# Designing a minibinder for a spermidine/putrescine-binding protein

The starting design is a 91-residue minibinder directed at the spermidine/putrescine-binding periplasmic protein of Tropicibacter naphthalenivorans.

Target sequence: MLNEKYTAMIRNDGYFAELTPDNVPNMADVIEPAVLKGNTAVTGMLAPLVIAYGTDLVSEPPKGWADLWDERFTGQLGLYKITNSAATMMAMWAGEHFGSGRDDIETAVAKFKELGPFPQIGYSAQLTPLLSQGQVAVAPIDLGEVKAMQEAGIPIDYVVPEEGMLVFDHSFSVFENSADKRLGFDYINFALSPEIQLSMAENWLIAPTNKTVELPEELQKWPL

Starting binder sequence: MSIASNINKKIKEVKELAKEIKDENALEEMAEFVASVLNTFGSKVYEIYVEEKDGEYYLHVKVESDYFDENEIQMLILLAIMGFQYLLKNR

Here is the predicted structure of the unmutated complex.
Amino acid sequence: MLNEKYTAMIRNDGYFAELTPDNVPNMADVIEPAVLKGNTAVTGMLAPLVIAYGTDLVSEPPKGWADLWDERFTGQLGLYKITNSAATMMAMWAGEHFGSGRDDIETAVAKFKELGPFPQIGYSAQLTPLLSQGQVAVAPIDLGEVKAMQEAGIPIDYVVPEEGMLVFDHSFSVFENSADKRLGFDYINFALSPEIQLSMAENWLIAPTNKTVELPEELQKWPL
Amino acid sequence: MSIASNINKKIKEVKELAKEIKDENALEEMAEFVASVLNTFGSKVYEIYVEEKDGEYYLHVKVESDYFDENEIQMLILLAIMGFQYLLKNR
Repeated sequence: MLNEKYTAMIRNDGYFAELTPDNVPNMADVIEPAVLKGNTAVTGMLAPLVIAYGTDLVSEPPKGWADLWDERFTGQLGLYKITNSAATMMAMWAGEHFGSGRDDIETAVAKFKELGPFPQIGYSAQLTPLLSQGQVAVAPIDLGEVKAMQEAGIPIDYVVPEEGMLVFDHSFSVFENSADKRLGFDYINFALSPEIQLSMAENWLIAPTNKTVELPEELQKWPL
Repeated sequence: MSIASNINKKIKEVKELAKEIKDENALEEMAEFVASVLNTFGSKVYEIYVEEKDGEYYLHVKVESDYFDENEIQMLILLAIMGFQYLLKNR
């Protein structure tokens, strides 16, 4: 699923330049679902969002997103502020699951109010210490952050939610009236390059959108 | 490793490469390149510079964006630095 937050935010600023193999050579190798809006946007990053939990603190892990509303997690949740894209994706999920659809913001807000109190977290650097110190026991977080915490010896694991992972996708566009369209094209081409796509997968478990990238065996254990 | 830690690591790599090719302005050029990328993607950069302290490198950025949160800005910066490093290696 594409990240609708980015698409909605830039859609109203005018028109975008066409992204073609002539101006962005690596567009030739991008999977079809990542090419958007008549070749005016391309998804360069697919970052899975999962539920992390402290293995020392949680004996029965959550099974899915809906389990976050289980009262056994009261006071133990780490949730991003609504200005964070992960929180926006969770709100759209909550509107769909509990309400009338992805745009049912009223239902989503009401459901998140049921989860309080919890720390106000703007970004992952604020969340990671809370999980590692045990101040929160359960949190939605990027899969790559779980890998980083495990490598640091933190007693943390994750579940793939039974309703499915939310995937944070980052799409690139170049404004037709940009002062430096060549820089925009070159940046996107670099971000889509096999070397960068592989590096993002290896370092942060960001799934490639370049179909020529083959993930090494060590990454096959992760839900990419 | 956090995005912020990776940013600092890449700045150090750019500095080391700059020494090898004798480009004493490379960190300023890198900062300007990062600002150009952020501006190209709809952010407004008010201040950007590199600080060296005790052998470590830090990028200071004052930026306003209607489109990106703090994590997204950090990732854009990291990829821009990696892109600059690639360009520097291929001069």

All structures and binding effects described here are computed predictions, not measurements.

The binder sits mainly on its second and third helices. From the second, Phe33, Val37 and Phe41 cover a target helix bearing Leu183 and Tyr187. From the third, Leu76 and Leu79 also meet target Tyr187, Met75 meets target Met45, and Met82 and Tyr86 lie against target Phe190. Binder Leu78 and, from the first helix, Asn6 rest on target Trp204.

Each variant is made from, and compared with, the best design so far, called the template.

## 1. Alanine 80 to leucine

Changing alanine 80 to leucine appears, in the model, to impair binding severely. In the binder's third helix, Ala80 only grazes target Tyr187. With leucine, no reliable complex is predicted, suggesting that the position has little room for a larger side chain. Alanine stays.

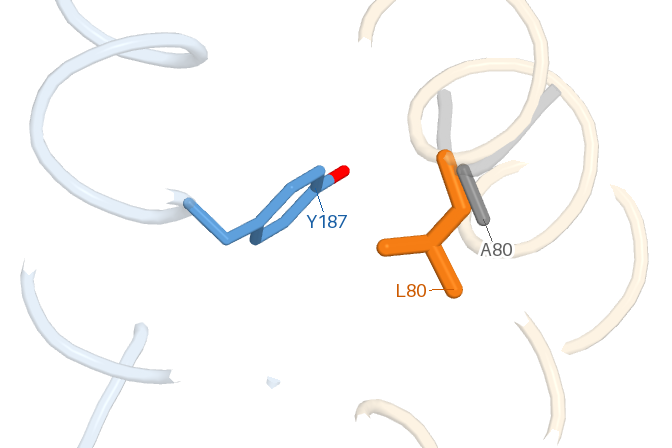
Alanine 80 to leucine beside target Tyr187, with the old side chain gray, the new one orange and target residues blue. In every panel, a dashed line is a polar contact in that particular model; the description keeps to bonds found in a majority of the models.

## 2. Valine 37 to methionine, leucine 79 to methionine

Changing both valine 37 and leucine 79 to methionine is predicted to be highly unfavorable for binding. These binder residues meet target Tyr187 from different helices, and Val37 also touches target Leu183. The variant has no dependable docking position. Flexible methionines may fit less snugly than branched side chains, though either change could be responsible. Neither is kept.

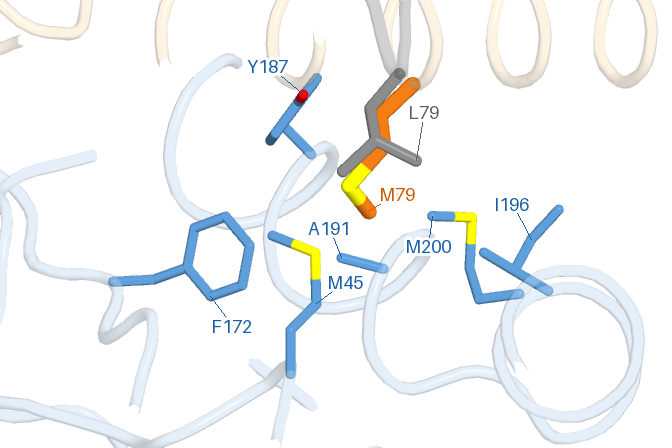
Leucine 79 to methionine among target Met45, Phe172, Tyr187 and Met200.

## 3. Leucine 76 to arginine, tyrosine 86 to phenylalanine

Changing leucine 76 to arginine and tyrosine 86 to phenylalanine leaves a binder predicted to be about equally good. Arg76 keeps the backbone hydrogen bond to target Tyr187 and trades leucine's packing there for a hydrogen bond to the backbone of target Ser171. Phe86 still lies against target Phe190, so that contact needs no hydroxyl. Binder Asp69 also gains a hydrogen bond to target Ser85. Gains and losses may cancel, and the template stands.

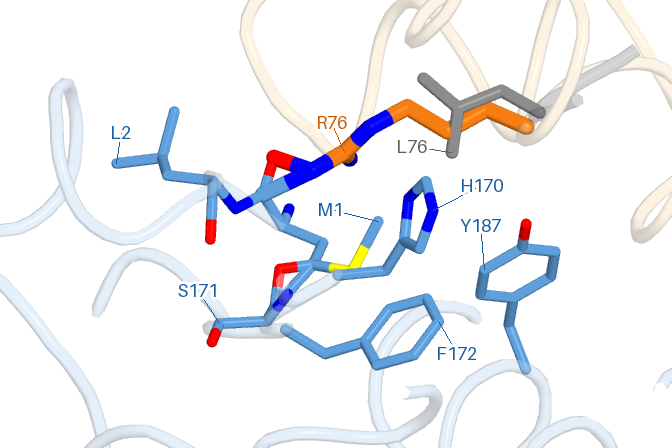
Leucine 76 to arginine near target His170, Ser171, Phe172 and Tyr187.

## 4. Aspartate 69 to glutamate, methionine 82 to glutamine

Changing aspartate 69 to glutamate and methionine 82 to glutamine is predicted to reduce affinity relative to the template. Binder loop residue Asp69 only brushes target Asn84 and Ser85, whereas the longer Glu69 hydrogen-bonds to Ser85. Gln82 keeps methionine's contact with target Phe190 and adds target Ile196. Placing a polar amide against these hydrophobic residues may cost more than the new contacts return. Both changes are dropped.

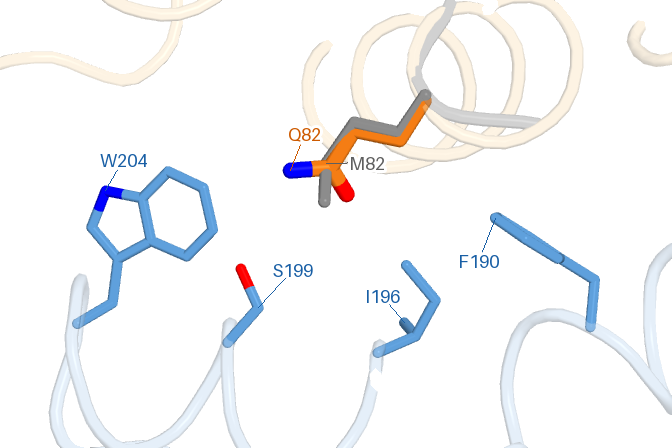
Methionine 82 to glutamine near target Phe190, Ile196 and Trp204.

## 5. Phenylalanine 68 to tyrosine

Changing phenylalanine 68 to tyrosine appears, by computation, to improve binding greatly. In the binder loop, Phe68 has no consistent target contact, while Tyr68 lightly touches target Tyr6, Ser171 and Ser173. A hydroxyl plausibly suits these polar neighbors, although such faint contacts do not explain the size of the gain. This variant becomes the template.

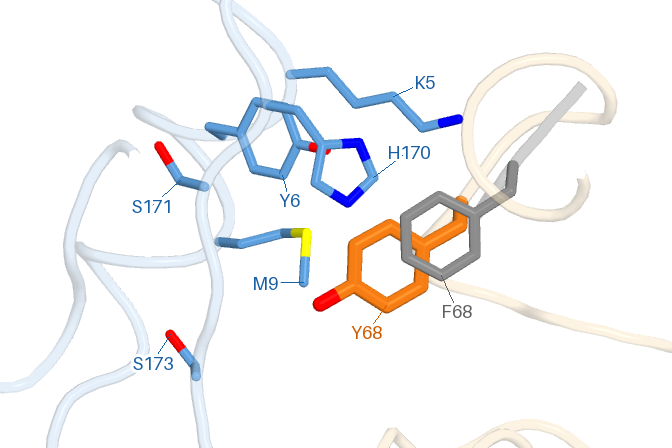
Phenylalanine 68 to tyrosine near target Tyr6, His170, Ser171 and Ser173.

## 6. Glutamate 72 to phenylalanine

Changing glutamate 72 to phenylalanine is predicted to be strongly unfavorable for binding. Both side chains reach from the third helix to target His170, but with phenylalanine the binder shifts. Its Met75 gains target Trp204, while its Phe41, Tyr67 and Tyr86 lose target Ser173, Phe175 and Phe190, respectively. A hydrophobic side chain probably suits this polar spot poorly. Glutamate stays.

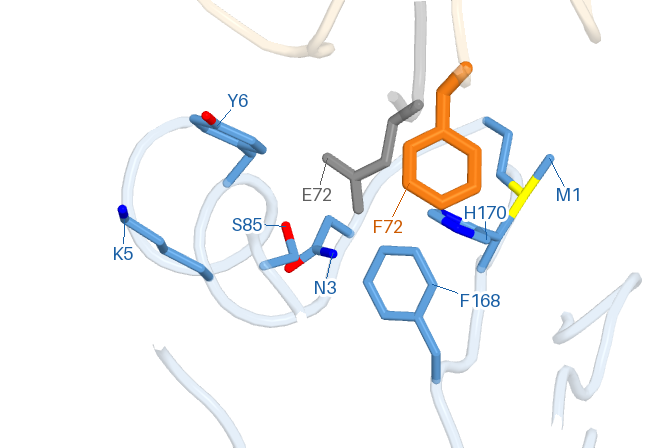
Glutamate 72 to phenylalanine near target Asn3, Lys5, Phe168 and His170.

## 7. Leucine 78 to phenylalanine, tyrosine 86 to tryptophan

Changing leucine 78 to phenylalanine and tyrosine 86 to tryptophan yields a weaker predicted binder. Position 78 still meets target Trp204, and position 86 still meets target Phe190. The larger side chains find no new partners, and the contacts do not reveal which causes the loss. The template is unchanged.

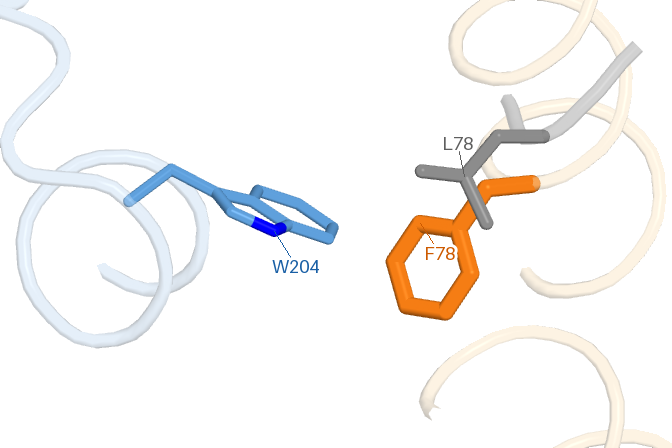
Leucine 78 to phenylalanine beside target Trp204.

## 8. Tyrosine 67 to isoleucine, leucine 79 to serine

Changing tyrosine 67 to isoleucine and leucine 79 to serine is predicted to reduce affinity sharply. In the template, binder loop residue Tyr67 rests against target Phe175, and binder Leu79 against target Met45 and Tyr187. The variant cannot be placed reliably on the target. Losing the aromatic ring, the leucine's nonpolar bulk, or both could account for this. Neither change is retained.

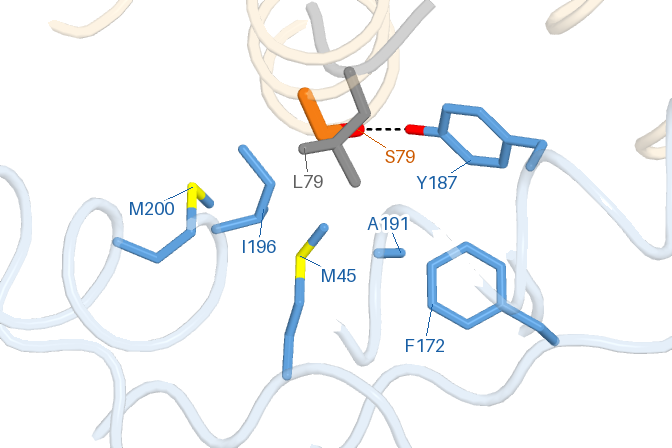
Leucine 79 to serine among target Met45, Phe172, Tyr187 and Met200.

## 9. Glycine 42 to isoleucine

Changing glycine 42 to isoleucine appears to impair binding in the model. Either residue only skims target Phe175, and binder Thr40 gains contact with target Gly184, so the contacts do not explain the loss. This binder loop may need a backbone shape that glycine adopts more easily than a branched residue. Glycine stays.

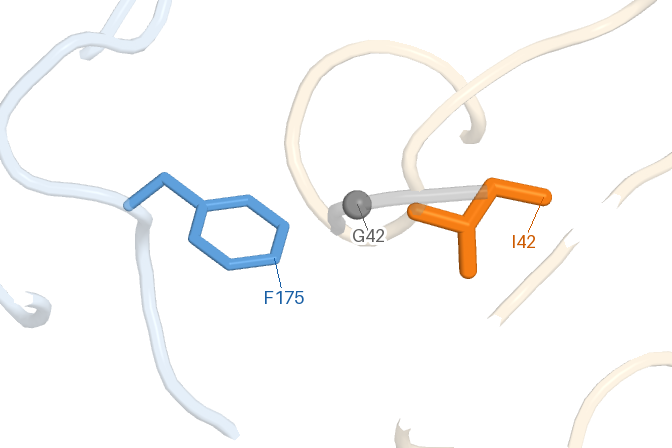
Glycine 42 to isoleucine beside target Phe175.

## 10. Alanine 4 to tyrosine, glycine 83 to methionine

Changing alanine 4 to tyrosine and glycine 83 to methionine is predicted to be favorable for binding. In the first helix, Ala4 has no lasting target contact, and Tyr4 only brushes target Tyr123. In the third, Gly83 scarcely reaches target Phe190, whereas Met83 lies against target Asp186, Tyr187 and Phe190. Filling this space is a plausible source of the gain, but the changes are not separated. Both enter the template.

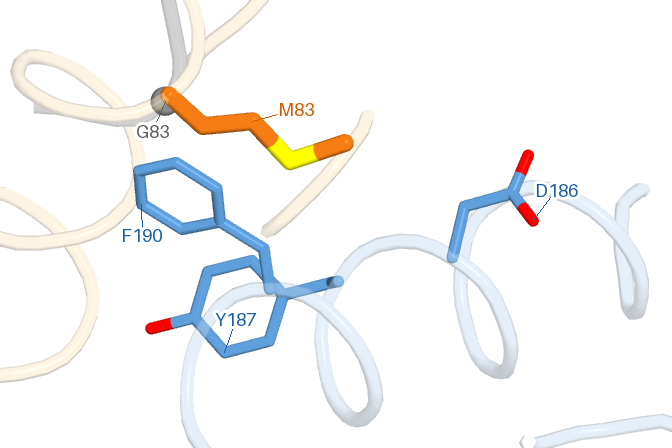
Glycine 83 to methionine near target Asp186, Tyr187 and Phe190.

## 11. Leucine 79 to glutamine, methionine 82 to asparagine

Changing leucine 79 to glutamine and methionine 82 to asparagine leaves the design a weaker binder by prediction. Gln79 keeps target Met45 and Tyr187 and adds Met200, while the shorter Asn82 keeps target Phe190 but loses Trp204. Binder Tyr68 gains a hydrogen bond to the backbone of target Ser171. As in variant 4, the likely cost is placing amides against hydrophobic surface. The template stands.

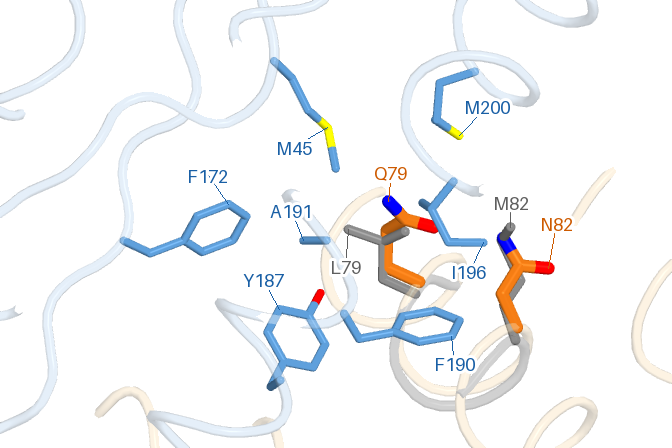
Leucine 79 to glutamine and methionine 82 to asparagine near target Met45, Tyr187, Phe190 and Met200.

## 12. Glutamate 32 to threonine, methionine 83 to glutamine

Changing glutamate 32 to threonine and methionine 83 to glutamine is predicted to roughly preserve affinity. Position 32, in the second helix, makes no persistent target contact either way. Gln83 keeps target Phe190 and exchanges methionine's other packing for a hydrogen bond to the backbone of target Asp186. This amide finds a partner, which may explain why it is tolerated. Neither change is carried forward.

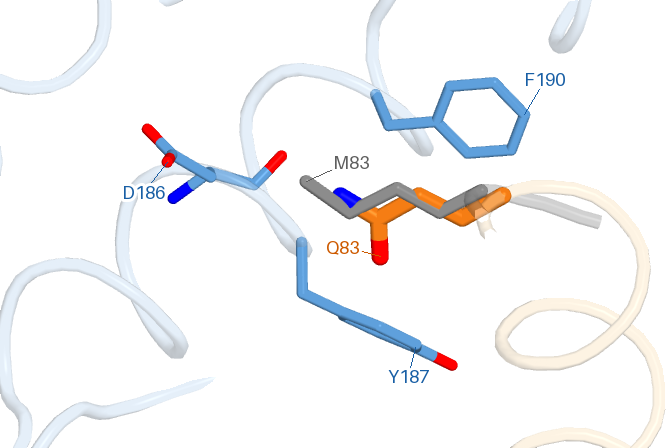
Methionine 83 to glutamine near target Asp186, Tyr187 and Phe190.

## 13. Serine 36 to valine, glutamate 72 to leucine

Changing serine 36 to valine and glutamate 72 to leucine appears, in the prediction, to impair binding severely. In the template, binder Ser36 grazes target Leu183, and binder Glu72 lies against target Asn3. The variant has no trustworthy binding arrangement. As in variant 6, a hydrophobic residue at position 72 may be the cause, but Val36 could also contribute. Both are dropped.

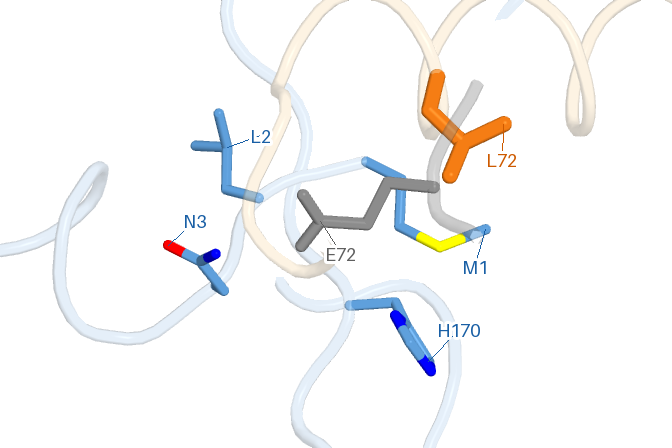
Glutamate 72 to leucine, overlaid on the template's pose, near target Met1, Leu2, Asn3 and His170.

## 14. Phenylalanine 41 to glutamine, leucine 76 to glutamate

Changing phenylalanine 41 to glutamine and leucine 76 to glutamate is predicted to favor binding. Gln41 gives up phenylalanine's contacts with target Gly184 and Ile188, keeps Phe172 and Tyr187, and hydrogen-bonds to the backbone of target Ser173. Glu76 loses target Phe172 and the backbone hydrogen bond to Tyr187, but still touches Tyr187 and hydrogen-bonds to target His170.

Nearby, binder Thr40 meets target Gly184 and forms a backbone-to-backbone hydrogen bond with target Phe175, while binder Tyr68 bonds to the backbone of target Ser171. The pair probably helps by satisfying polar groups along this target strand and the adjoining loop. Both changes enter the template.

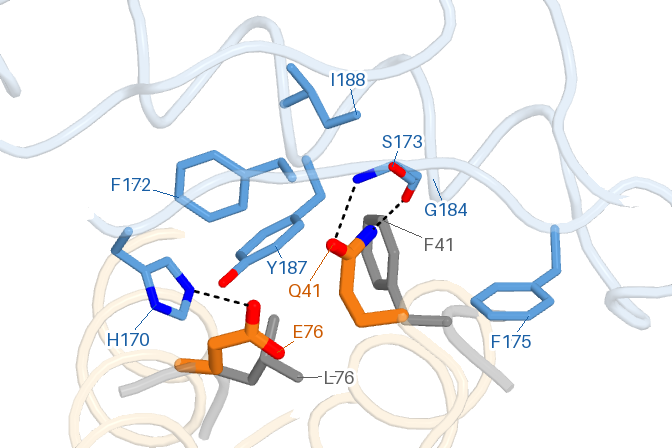
Phenylalanine 41 to glutamine and leucine 76 to glutamate near target His170, Phe172, Ser173 and Tyr187.

## 15. Tyrosine 4 to leucine, aspartate 69 to asparagine

Changing tyrosine 4 to leucine and aspartate 69 to asparagine leaves a binder expected to be about as good. Neither residue at position 4 holds a target contact here. Asn69 keeps aspartate's hydrogen bond to the side chain of target Ser85 but loses the one to its backbone, suggesting that the charge is dispensable. The template is retained.

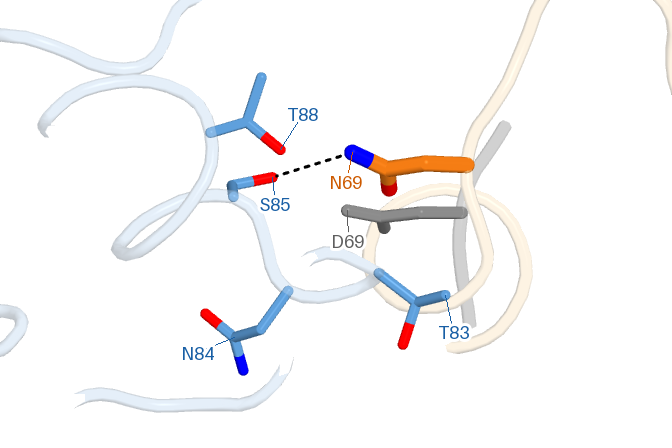
Aspartate 69 to asparagine near target Thr83, Asn84 and Ser85.

## What the target favors

The best design is variant 14, which carries Tyr4, Gln41, Tyr68, Glu76 and Met83. It has a confidently modelled interface and is predicted to bind far better than the starting design.

Final binder sequence: MSIYSNINKKIKEVKELAKEIKDENALEEMAEFVASVLNTQGSKVYEIYVEEKDGEYYLHVKVESDYYDENEIQMEILLAIMMFQYLLKNR

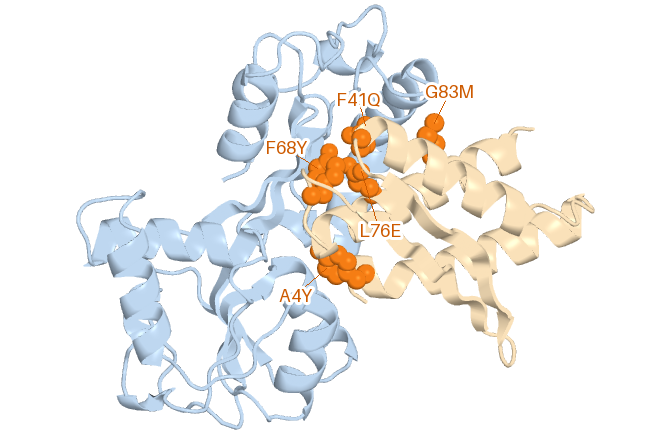
The final complex, with the target pale blue, the binder pale orange and side chains that differ from the start as orange spheres.

The predictions favor a hydrophobic center. Binder Phe33 and Val37 cover target Leu183, Met75 and Leu79 meet target Met45, and Leu78 and Met82 meet target Trp204. Target Tyr187 is flanked by binder Val37, Leu79 and Met83. Target Phe190 is well served by methionine or glutamine at binder position 83 and tyrosine or phenylalanine at 86.

Beside this center, the predictions favor polar side chains with partners: binder Gln41, Tyr68 and Glu76 for target Ser173, Ser171 and His170, and aspartate or asparagine at 69 for target Ser85. Tyrosine at 68 is the only gain traced to a single change. Binder Tyr67 supplies a ring against target Phe175.

The predictions argue against bulk at binder positions 42 and 80 and hydrophobic residues at 72. Less certainly, because the changes come in pairs, they discourage replacing Leu79, placing amides at 82, and enlarging 78 and 86 together.